Designing a minibinder for a YbaB/EbfC family protein

The target was a YbaB/EbfC family nucleoid-associated protein from Actinoallomurus.

Target sequence: MTPYEGAIDASQGMEGVRKKLTEQAERFAEARTKLAEARGRGEAADGKVVVEVARGGALQSLKIDPRAMRLGSEALAEAILEAAGKAGQDITDQTNELMKPAFGDPEKLAEQWGAGKPDGPVSPNEAMSRAMGLFEDIFKRYS

Starting binder: SVEEAKQRVRGWKALAKKVFRQLRRLLRKLSRLIRRLRRAGGRRAREIMLDIEFVLFQAIAVGKNLQAILEQLEVEIRRFERARRRERRRRS

Here is the predicted structure of the unmutated complex.
């Protein structure tokens, strides 16, 4: 069985496949919701500076312990940038963890799909290959 | 039976069509997101890129499902054809 729990094994019959497709759709919807709500958090200056970011990096909150004001403006600015960087990494890490239950290892999935692109007579397999061609071009353009 | 094999072919064909439409919708959504990305900047562009990644992997998974369904459809077509040939031999 593949790491994508929603990948089908047609030996289970039509109803088994339908059930798996439904379960996969539910996992996709759950992951999408969790990713939309995800927030990243980062700390610096021994926890005296805390930054939270939304998806895409928008600053949602900045909390500075009054004792951090003694650092001076340059060190405080550096602490804020450090906390923001950590918050960005945190959202990246959360995104990867939320993607795994829905898709398994996305890098391996993309590799396997690319190797299955046929160039034969018009058939169901050719229709699939053409539909996936845009996907491959798009991924390469923005990776 | 021949009729049972025929019904399995029809069922798998209907499922393949449904999943193919799903894949097409995902690819169209991906195309729209890419157009929006070209107009976006800063934080909005990063949010759109994350949505593109999600939709991309969704399309990969659905495409793998379609491939498996089409392979099974081919199997069922061969079973139907064999059943028809056996039926013709019995009648001759």
């Amino acid at each position: 069985m593949t790491p994508y729990e929603g990948a089908i094994d047609a030996s289970q019959g039509m109803e088994g496949v339908r059930k798996k497709l439904t379960e996969q759709a539910e996992r996709f919807a759950e992951a999408r919701t969790k990713l939309a709500e995800a927030r990243g958090r980062g700390e610096a200056a021994d926890g005296k500076v805390v930054v939270e970011v939304a998806r895409g990096g928008a600053l949602q909150s900045l909390k500075i312990d009054p004792r951090a004001m003694r650092l001076g403006s340059e060190a405080l600015a550096e602490a804020i940038l450090e906390a923001a960087g950590k918050a960005g990494q945190d959202i990246t890490d959360q995104t990867n963890e939320l993607m795994k239950p829905a898709f398994g290892d996305p890098e391996k999935l993309a590799e396997q799909w690319g190797a299955g692109k046929p160039d034969g007579p018009v058939s169901p397999n050719e229709a699939m290959s053409r539909a996936m061609g845009l996907f491959e071009d798009i991924f390469k353009r923005y990776s | 039976s021949v009729e049972e094999a025929k019904q399995r072919v029809r069922g798998w064909k209907a499922l393949a069509k449904k999943v193919f439409r799903q894949l097409r919708r995902l690819l169209r959504k991906l195309s729209r997101l890419i157009r929006r990305l070209r107009r976006a900047g800063g934080r909005r562009a990063r949010e759109i890129m994350l949505d593109i990644e999600f939709v991309l992997f969704q399309a990969i998974a659905v495409g793998k499902n379609l491939q498996a369904i089409l392979e099974q459809l081919e199997v069922e077509i061969r079973r139907f054809e064999r059943a028809r040939r056996r039926e013709r031999r019995r009648r001759s």

Every structure and every change in binding described here was a computational prediction, with nothing measured in the laboratory.

Trial 1. The binder received I34→W in its first helix and Q72→L in its second; predicted affinity fell far below that of the starting design, which remained the current lead. W34 lay against the target's M99, F103, P106 and L109, where I34 had made no consistent contact, while L72 lost the contact with target A10. The binder docked differently, perhaps because the bulky indole competed for a surface that the second helix had occupied.

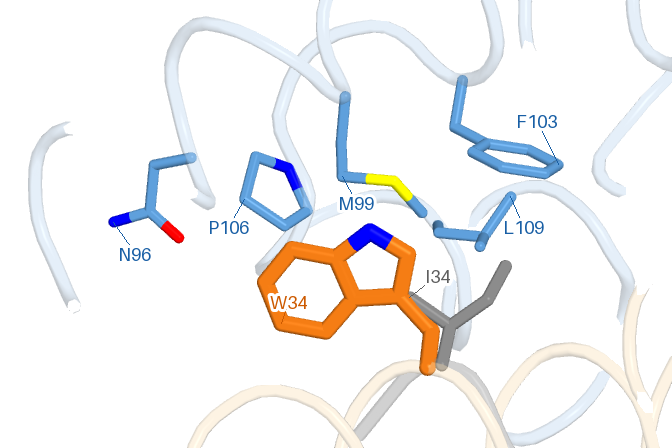
I34→W near target M99, F103, P106 and L109, with the old binder overlaid on the new pose, the old side chain gray, the new one orange and target residues blue. Only one of the repeated predictions is pictured each time, with dashes for its possible hydrogen bonds; only those that persist from model to model count as bonds in the text.

Trial 2. When F54→L and L56→F were introduced into the current lead's second helix, predicted binding declined. Binder F54 had nestled among the target's F28, A31, R32, L35, M99 and F103; leucine kept only R32, L35 and F103. The new F56 merely grazed target A115. The smaller side chain at 54 probably left this largely hydrophobic pocket underfilled.

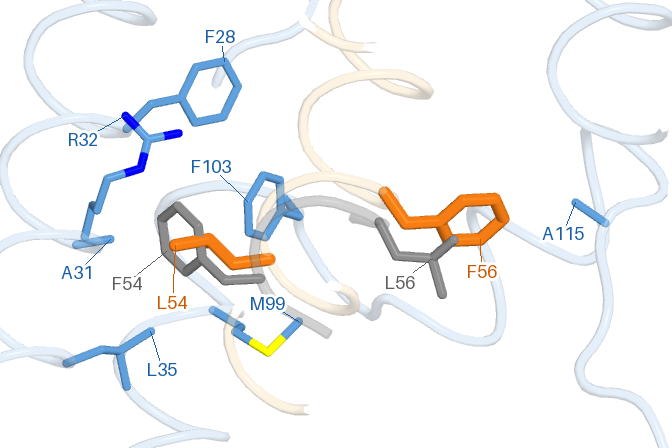
F54→L and L56→F with target F28, R32, L35, F103 and A115.

Trial 3. With F20→M, L27→P, I34→K and Q58→N included, the binder was predicted to underperform the current lead. Its pose shifted: M20 reached the target's M132 and F135, P27 met M128 in place of F135, and K34 found no partner. N58 retained the glutamine's contacts with target F28 and F103. Proline may have distorted the first helix, though its effect was not isolated.

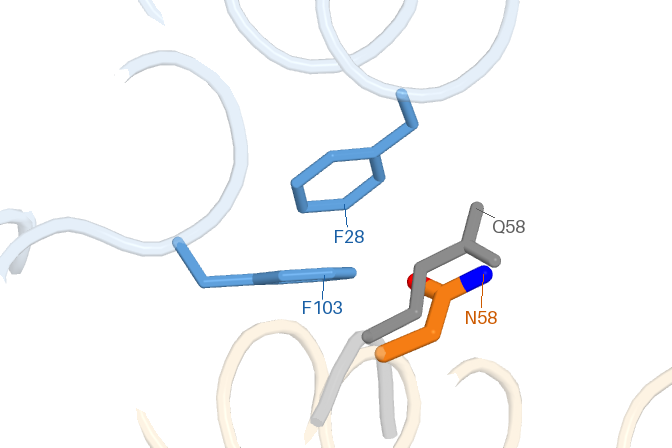
Q58→N with target F28 and F103.

Trial 4. The complex formed with the binder bearing F54→I and L70→N was modelled as looser than with the current lead. Of the target pocket around F54, isoleucine reached only L35, and N70, farther along the second helix, just brushed target I138. A short, branched side chain seemed a poor substitute for the broad aromatic ring.

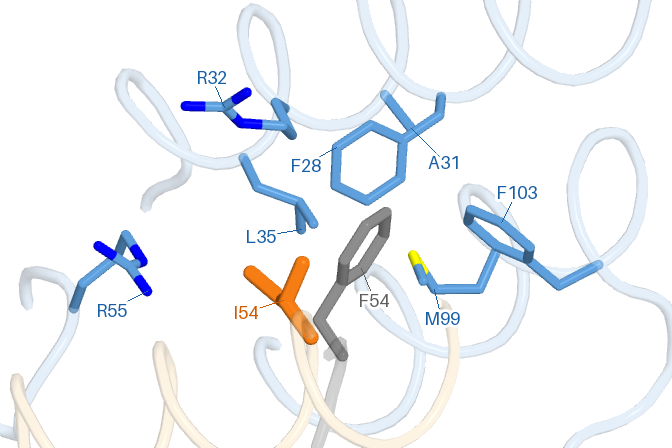
F54→I with target F28, A31, R32, L35, M99 and F103.

Trial 5. The binder received R46→L, F54→Y, F57→M and L70→E, all in the second helix; predicted affinity dropped sharply relative to the current lead. No reliable docking emerged, so the new contacts could not be read. The edits removed R46's hydrogen bond to the backbone of target G56 and altered both rings that had rested on target M99 and F103, any of which might have mattered.

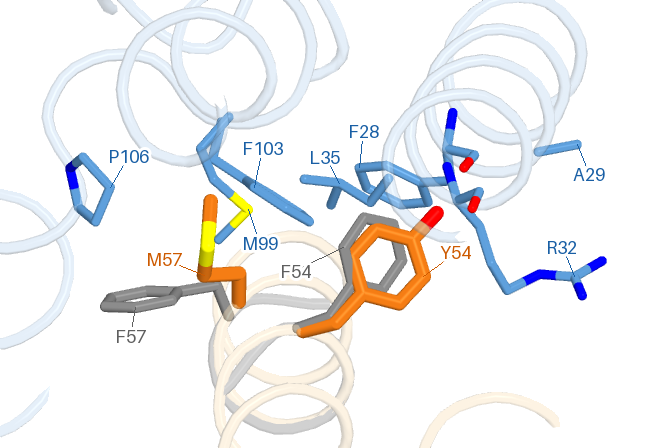
F54→Y and F57→M near target F28, R32, M99, F103 and P106, with the variant overlaid on the earlier design's pose.

Trial 6. When A61→S and I69→M entered the current lead's second helix, predicted binding weakened. Binder A61 had lightly touched the target's Q24 and F28, and I69 had rested on I8 and V17. The variant adopted another pose, in which neither replacement held a contact. Polar serine and flexible methionine may have suited these mostly nonpolar surroundings less well.

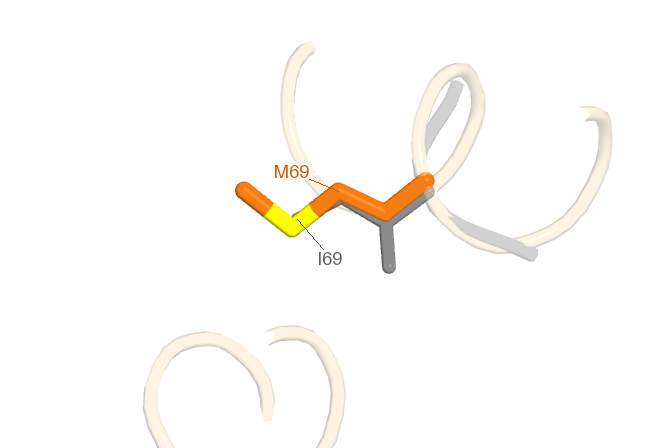
I69→M, with the old binder overlaid on the new pose and no target residue near enough to draw.

Trial 7. Carrying F20→D, L23→N, L27→I and R46→D, the binder was expected to bind less well than the current lead. Its I27 touched target F139 as well as F135, N23 skimmed F135, and D20 had no partner. D46 stayed beside target G56 but lost the backbone hydrogen bond, which a carboxylate cannot donate. That loss, or the added polarity near the target's phenylalanines, may have been responsible.

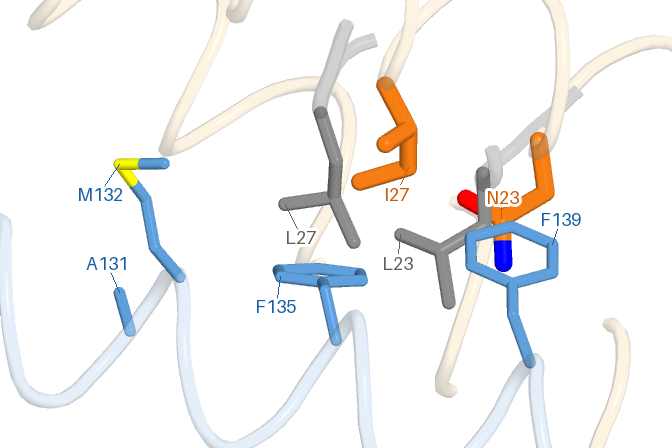
L27→I and L23→N with target A131, M132, F135 and F139.

Trial 8. The complex with the binder bearing L15→M and K64→G was predicted to be about as tight as with the current lead, which was kept. In the first helix, M15 extended the leucine's contact with target R18 to M14, V17 and L21. K64 had only skirted target Q112 and W113, and glycine stayed marginally near W113. Glycine's poor helix propensity could have offset the wider packing, or neither edit mattered much.

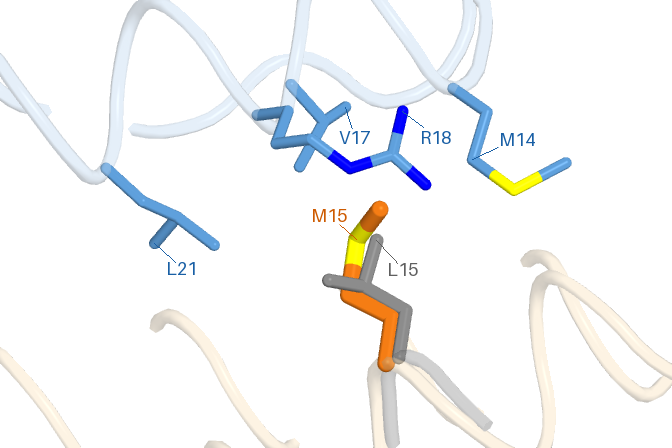
L15→M with target M14, V17, R18 and L21.

Trial 9. The binder received E53→D and F57→N in its second helix; predicted affinity roughly matched the current lead's, and the edits were not retained. The ring at 57 had covered the target's M99, F103 and P106. In a different pose, N57 hydrogen-bonded to target R32, and D53, replacing an unengaged glutamate, formed a salt bridge with target R55. These polar contacts may have compensated for the lost packing.

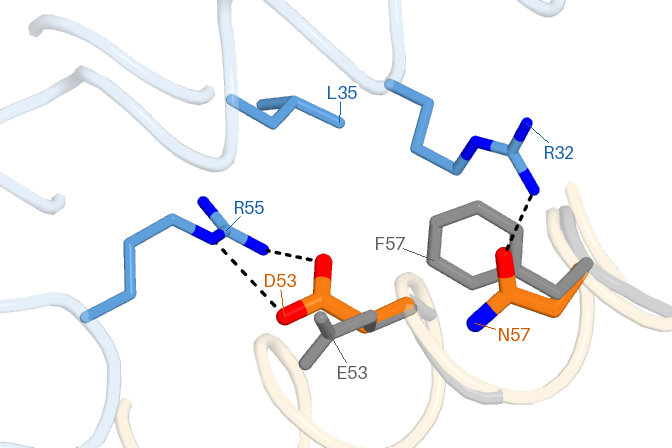
F57→N and E53→D near target R32, L35 and R55, with the old binder overlaid on the new pose.

Trial 10. When L50→T and F57→P were introduced, predicted binding held steady, and the current lead stayed in place. The binder again docked differently, with T50 exchanging the leucine's packing on target R55 for a hydrogen bond to R32, and P57 making no lasting contact. These contacts did not explain why a mid-helix proline was tolerated.

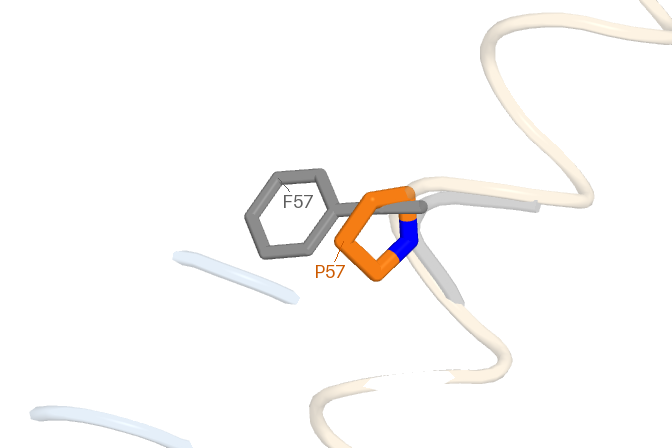
F57→P, with the old binder overlaid on the new pose and no target residue near enough to draw.

Trial 11. With W12→D and L27→V in its first helix, the binder was predicted to trail the current lead. W12 had spread across the target's A10, G13, M14 and V17, and L27 had met F135; neither replacement engaged the target. The pose shifted, and binder A68 and I69 lost target I8. The large tryptophan had probably helped anchor this end of the interface.

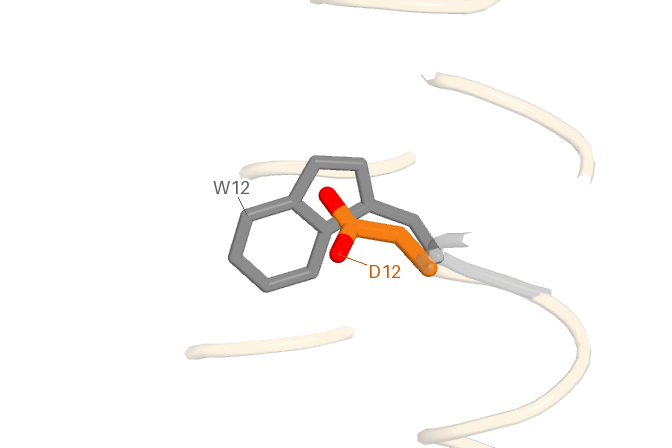
W12→D, with the old binder overlaid on the new pose and no target residue near enough to draw.

Trial 12. The complex with the binder bearing F20→H and R43→P was modelled as tighter than with the current lead, and this variant took its place. H20 lay against target F139, whereas F20 had had no consistent partner. P43 kept the arginine's contact with target A58. Proline can suit the beginning of a helix and may have steadied the second one, but the two edits were never tested apart.

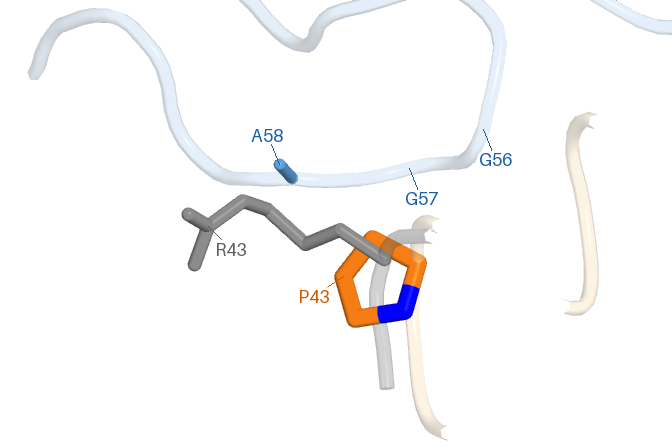
R43→P with target G56, G57 and A58.

Trial 13. The binder received G11→S, L50→A, Q58→R and L70→N; predicted affinity decreased relative to the current lead, and the pose shifted. R58 still met target F28 and F103 but brought a positive charge close to target R32. A50 kept little of the leucine's contact with target R55, N70 lost target I138, and S11, like glycine, only grazed target M14. Repulsion and reduced packing were both plausible causes.

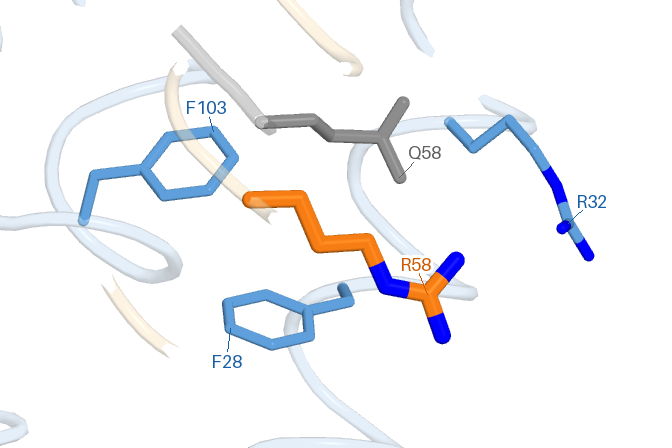
Q58→R with target F28, R32 and F103.

Trial 14. When A61→L and N65→V were placed in the current lead's second helix, predicted binding fell steeply, and the complex could not be modelled with confidence. Binder N65 had sat against the target's I8 and L21 while hydrogen-bonding to Q24, a bond that valine's side chain cannot make. Leucine may also have fitted poorly where A61 had lightly touched target Y4, Q24, F28 and L109.

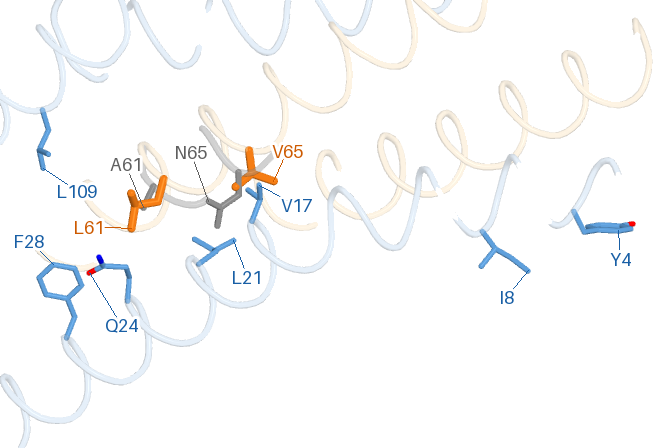
N65→V and A61→L with target Y4, I8, L21, Q24, F28 and L109.

Trial 15. With M49→R, F57→L, A61→I and E74→L in its second helix, the binder was predicted to outbind the current lead, and all four edits were carried forward. I61 settled against the target's Y4, F28, F103 and L109, where alanine had made only glancing contacts. L57 kept target F103 and P106 but gave up M99. R49, like M49, had no partner, and L74 lost the glutamate's contact with target Y142. Filling the hydrophobic space at 61 was the likeliest benefit, although no variant isolated it.

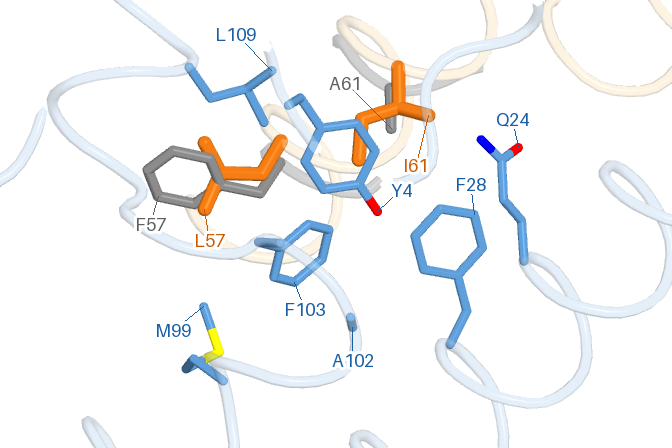
F57→L and A61→I with target Y4, F28, M99, F103 and L109.

Trial 16. The complex with the binder bearing W12→L and E47→Y was predicted to be looser than with the current lead. L12 retained only target M14 from the tryptophan's broad footprint. Y47 pressed on target R55 and G56, which glutamate had only brushed, but binder P43 lost target A58, and binder R46 left G56 for target G88 and T92. The smaller anchor and the disturbed loop contacts may both have contributed.

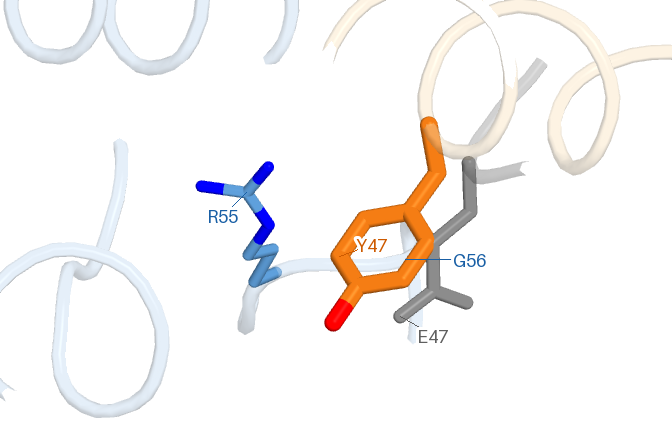
E47→Y with target R55 and G56.

Trial 17. The binder received K17→R and N65→D; predicted affinity was essentially unchanged, and the current lead was kept. In the first helix, R17 reached target F139, which lysine had not. D65 preserved the asparagine's contacts with target I8 and L21 and its hydrogen bond to Q24. Set beside the valine of trial 14, this suggested that a small hydrogen-bond acceptor suited position 65.

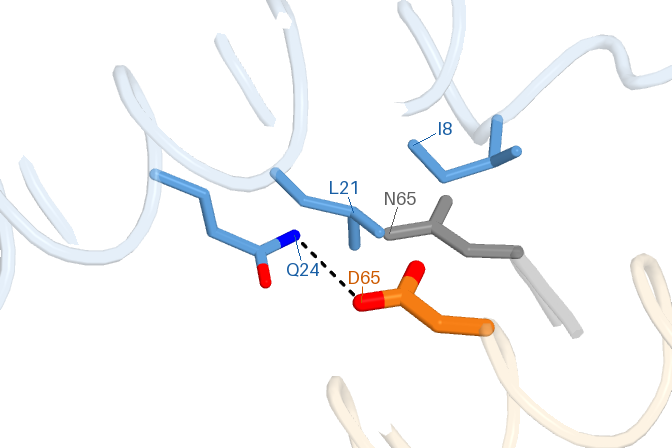
N65→D with target I8, L21 and Q24.

Trial 18. When L23→G, L50→F, F54→Y and I69→L were introduced into the current lead, predicted binding declined. F50 added the target's L35, T95 and M99 to its R55 contact. Y54 hydrogen-bonded to the backbone of target F28 but lost packing on F28, A31 and R32. L69 traded target V17 for I8, G23 skimmed target F135, and binder L15 lost target V17 and L21. The added contacts apparently could not offset poorer packing elsewhere or a helix weakened by glycine.

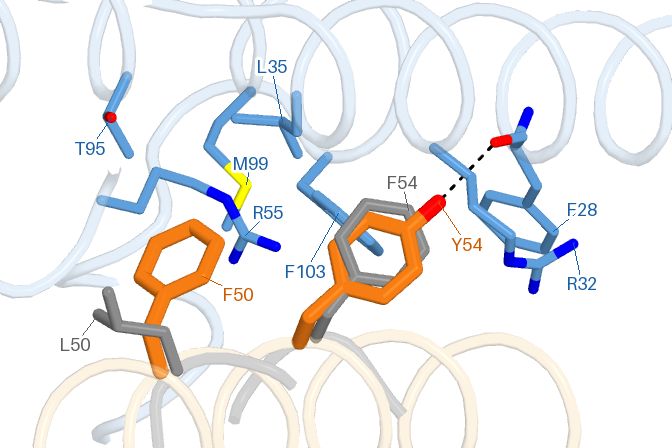
F54→Y and L50→F with target F28, R32, L35, R55, T95, M99 and F103.

The best design overall came from trial 15 and carried F20→H, R43→P, M49→R, F57→L, A61→I and E74→L. It was predicted to bind better than the starting binder, with a confidently modelled interface.

Final binder: SVEEAKQRVRGWKALAKKVHRQLRRLLRKLSRLIRRLRRAGGPRAREIRLDIEFVLLQAIIVGKNLQAILEQLLVEIRRFERARRRERRRRS

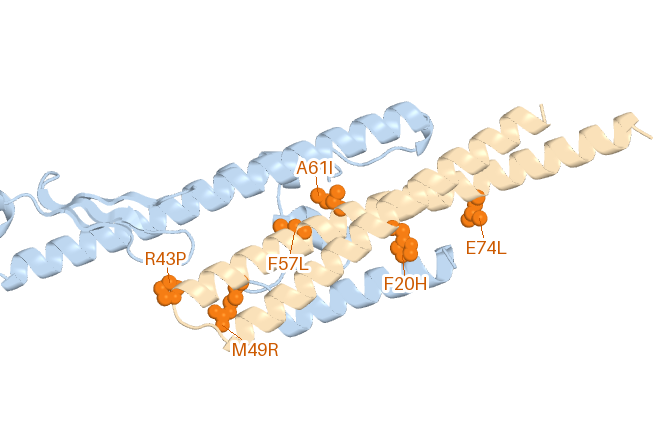
The whole final complex, with the target pale blue, the binder pale orange and the side chains that differ from the start as orange spheres.

The predictions favored a hydrophobic core on the binder's second helix. F54 filled the pocket around target F28, L35, M99 and F103, and every variant replacing it, whether with leucine, isoleucine or tyrosine, fared worse. Beside it, the preferred design placed L57 on target F103 and P106, I60 on L109 and W113, and I61 on Y4, F28, F103 and L109. Position 57 tolerated varied side chains, sometimes with a new pose, whereas serine and leucine at 61 appeared only in poorer variants. Elsewhere, the predictions favored a large aromatic at binder position 12 against target A10 to V17, L27 against target F135, and I69 against target V17.

The favored polar contacts were asparagine or aspartate at binder position 65 for target Q24, glutamine at 58 for target R32, and arginine at 46 for the backbone of target G56. Binder D51, never edited, paired with target R55, while H20 and P43 were favored as a pair. Since edits always came in groups, these preferences remained inferences. On that evidence, the predictions argued against shrinking binder W12, replacing F54, putting a positive charge at 58, or giving up the hydrogen bonds at 46 and 65.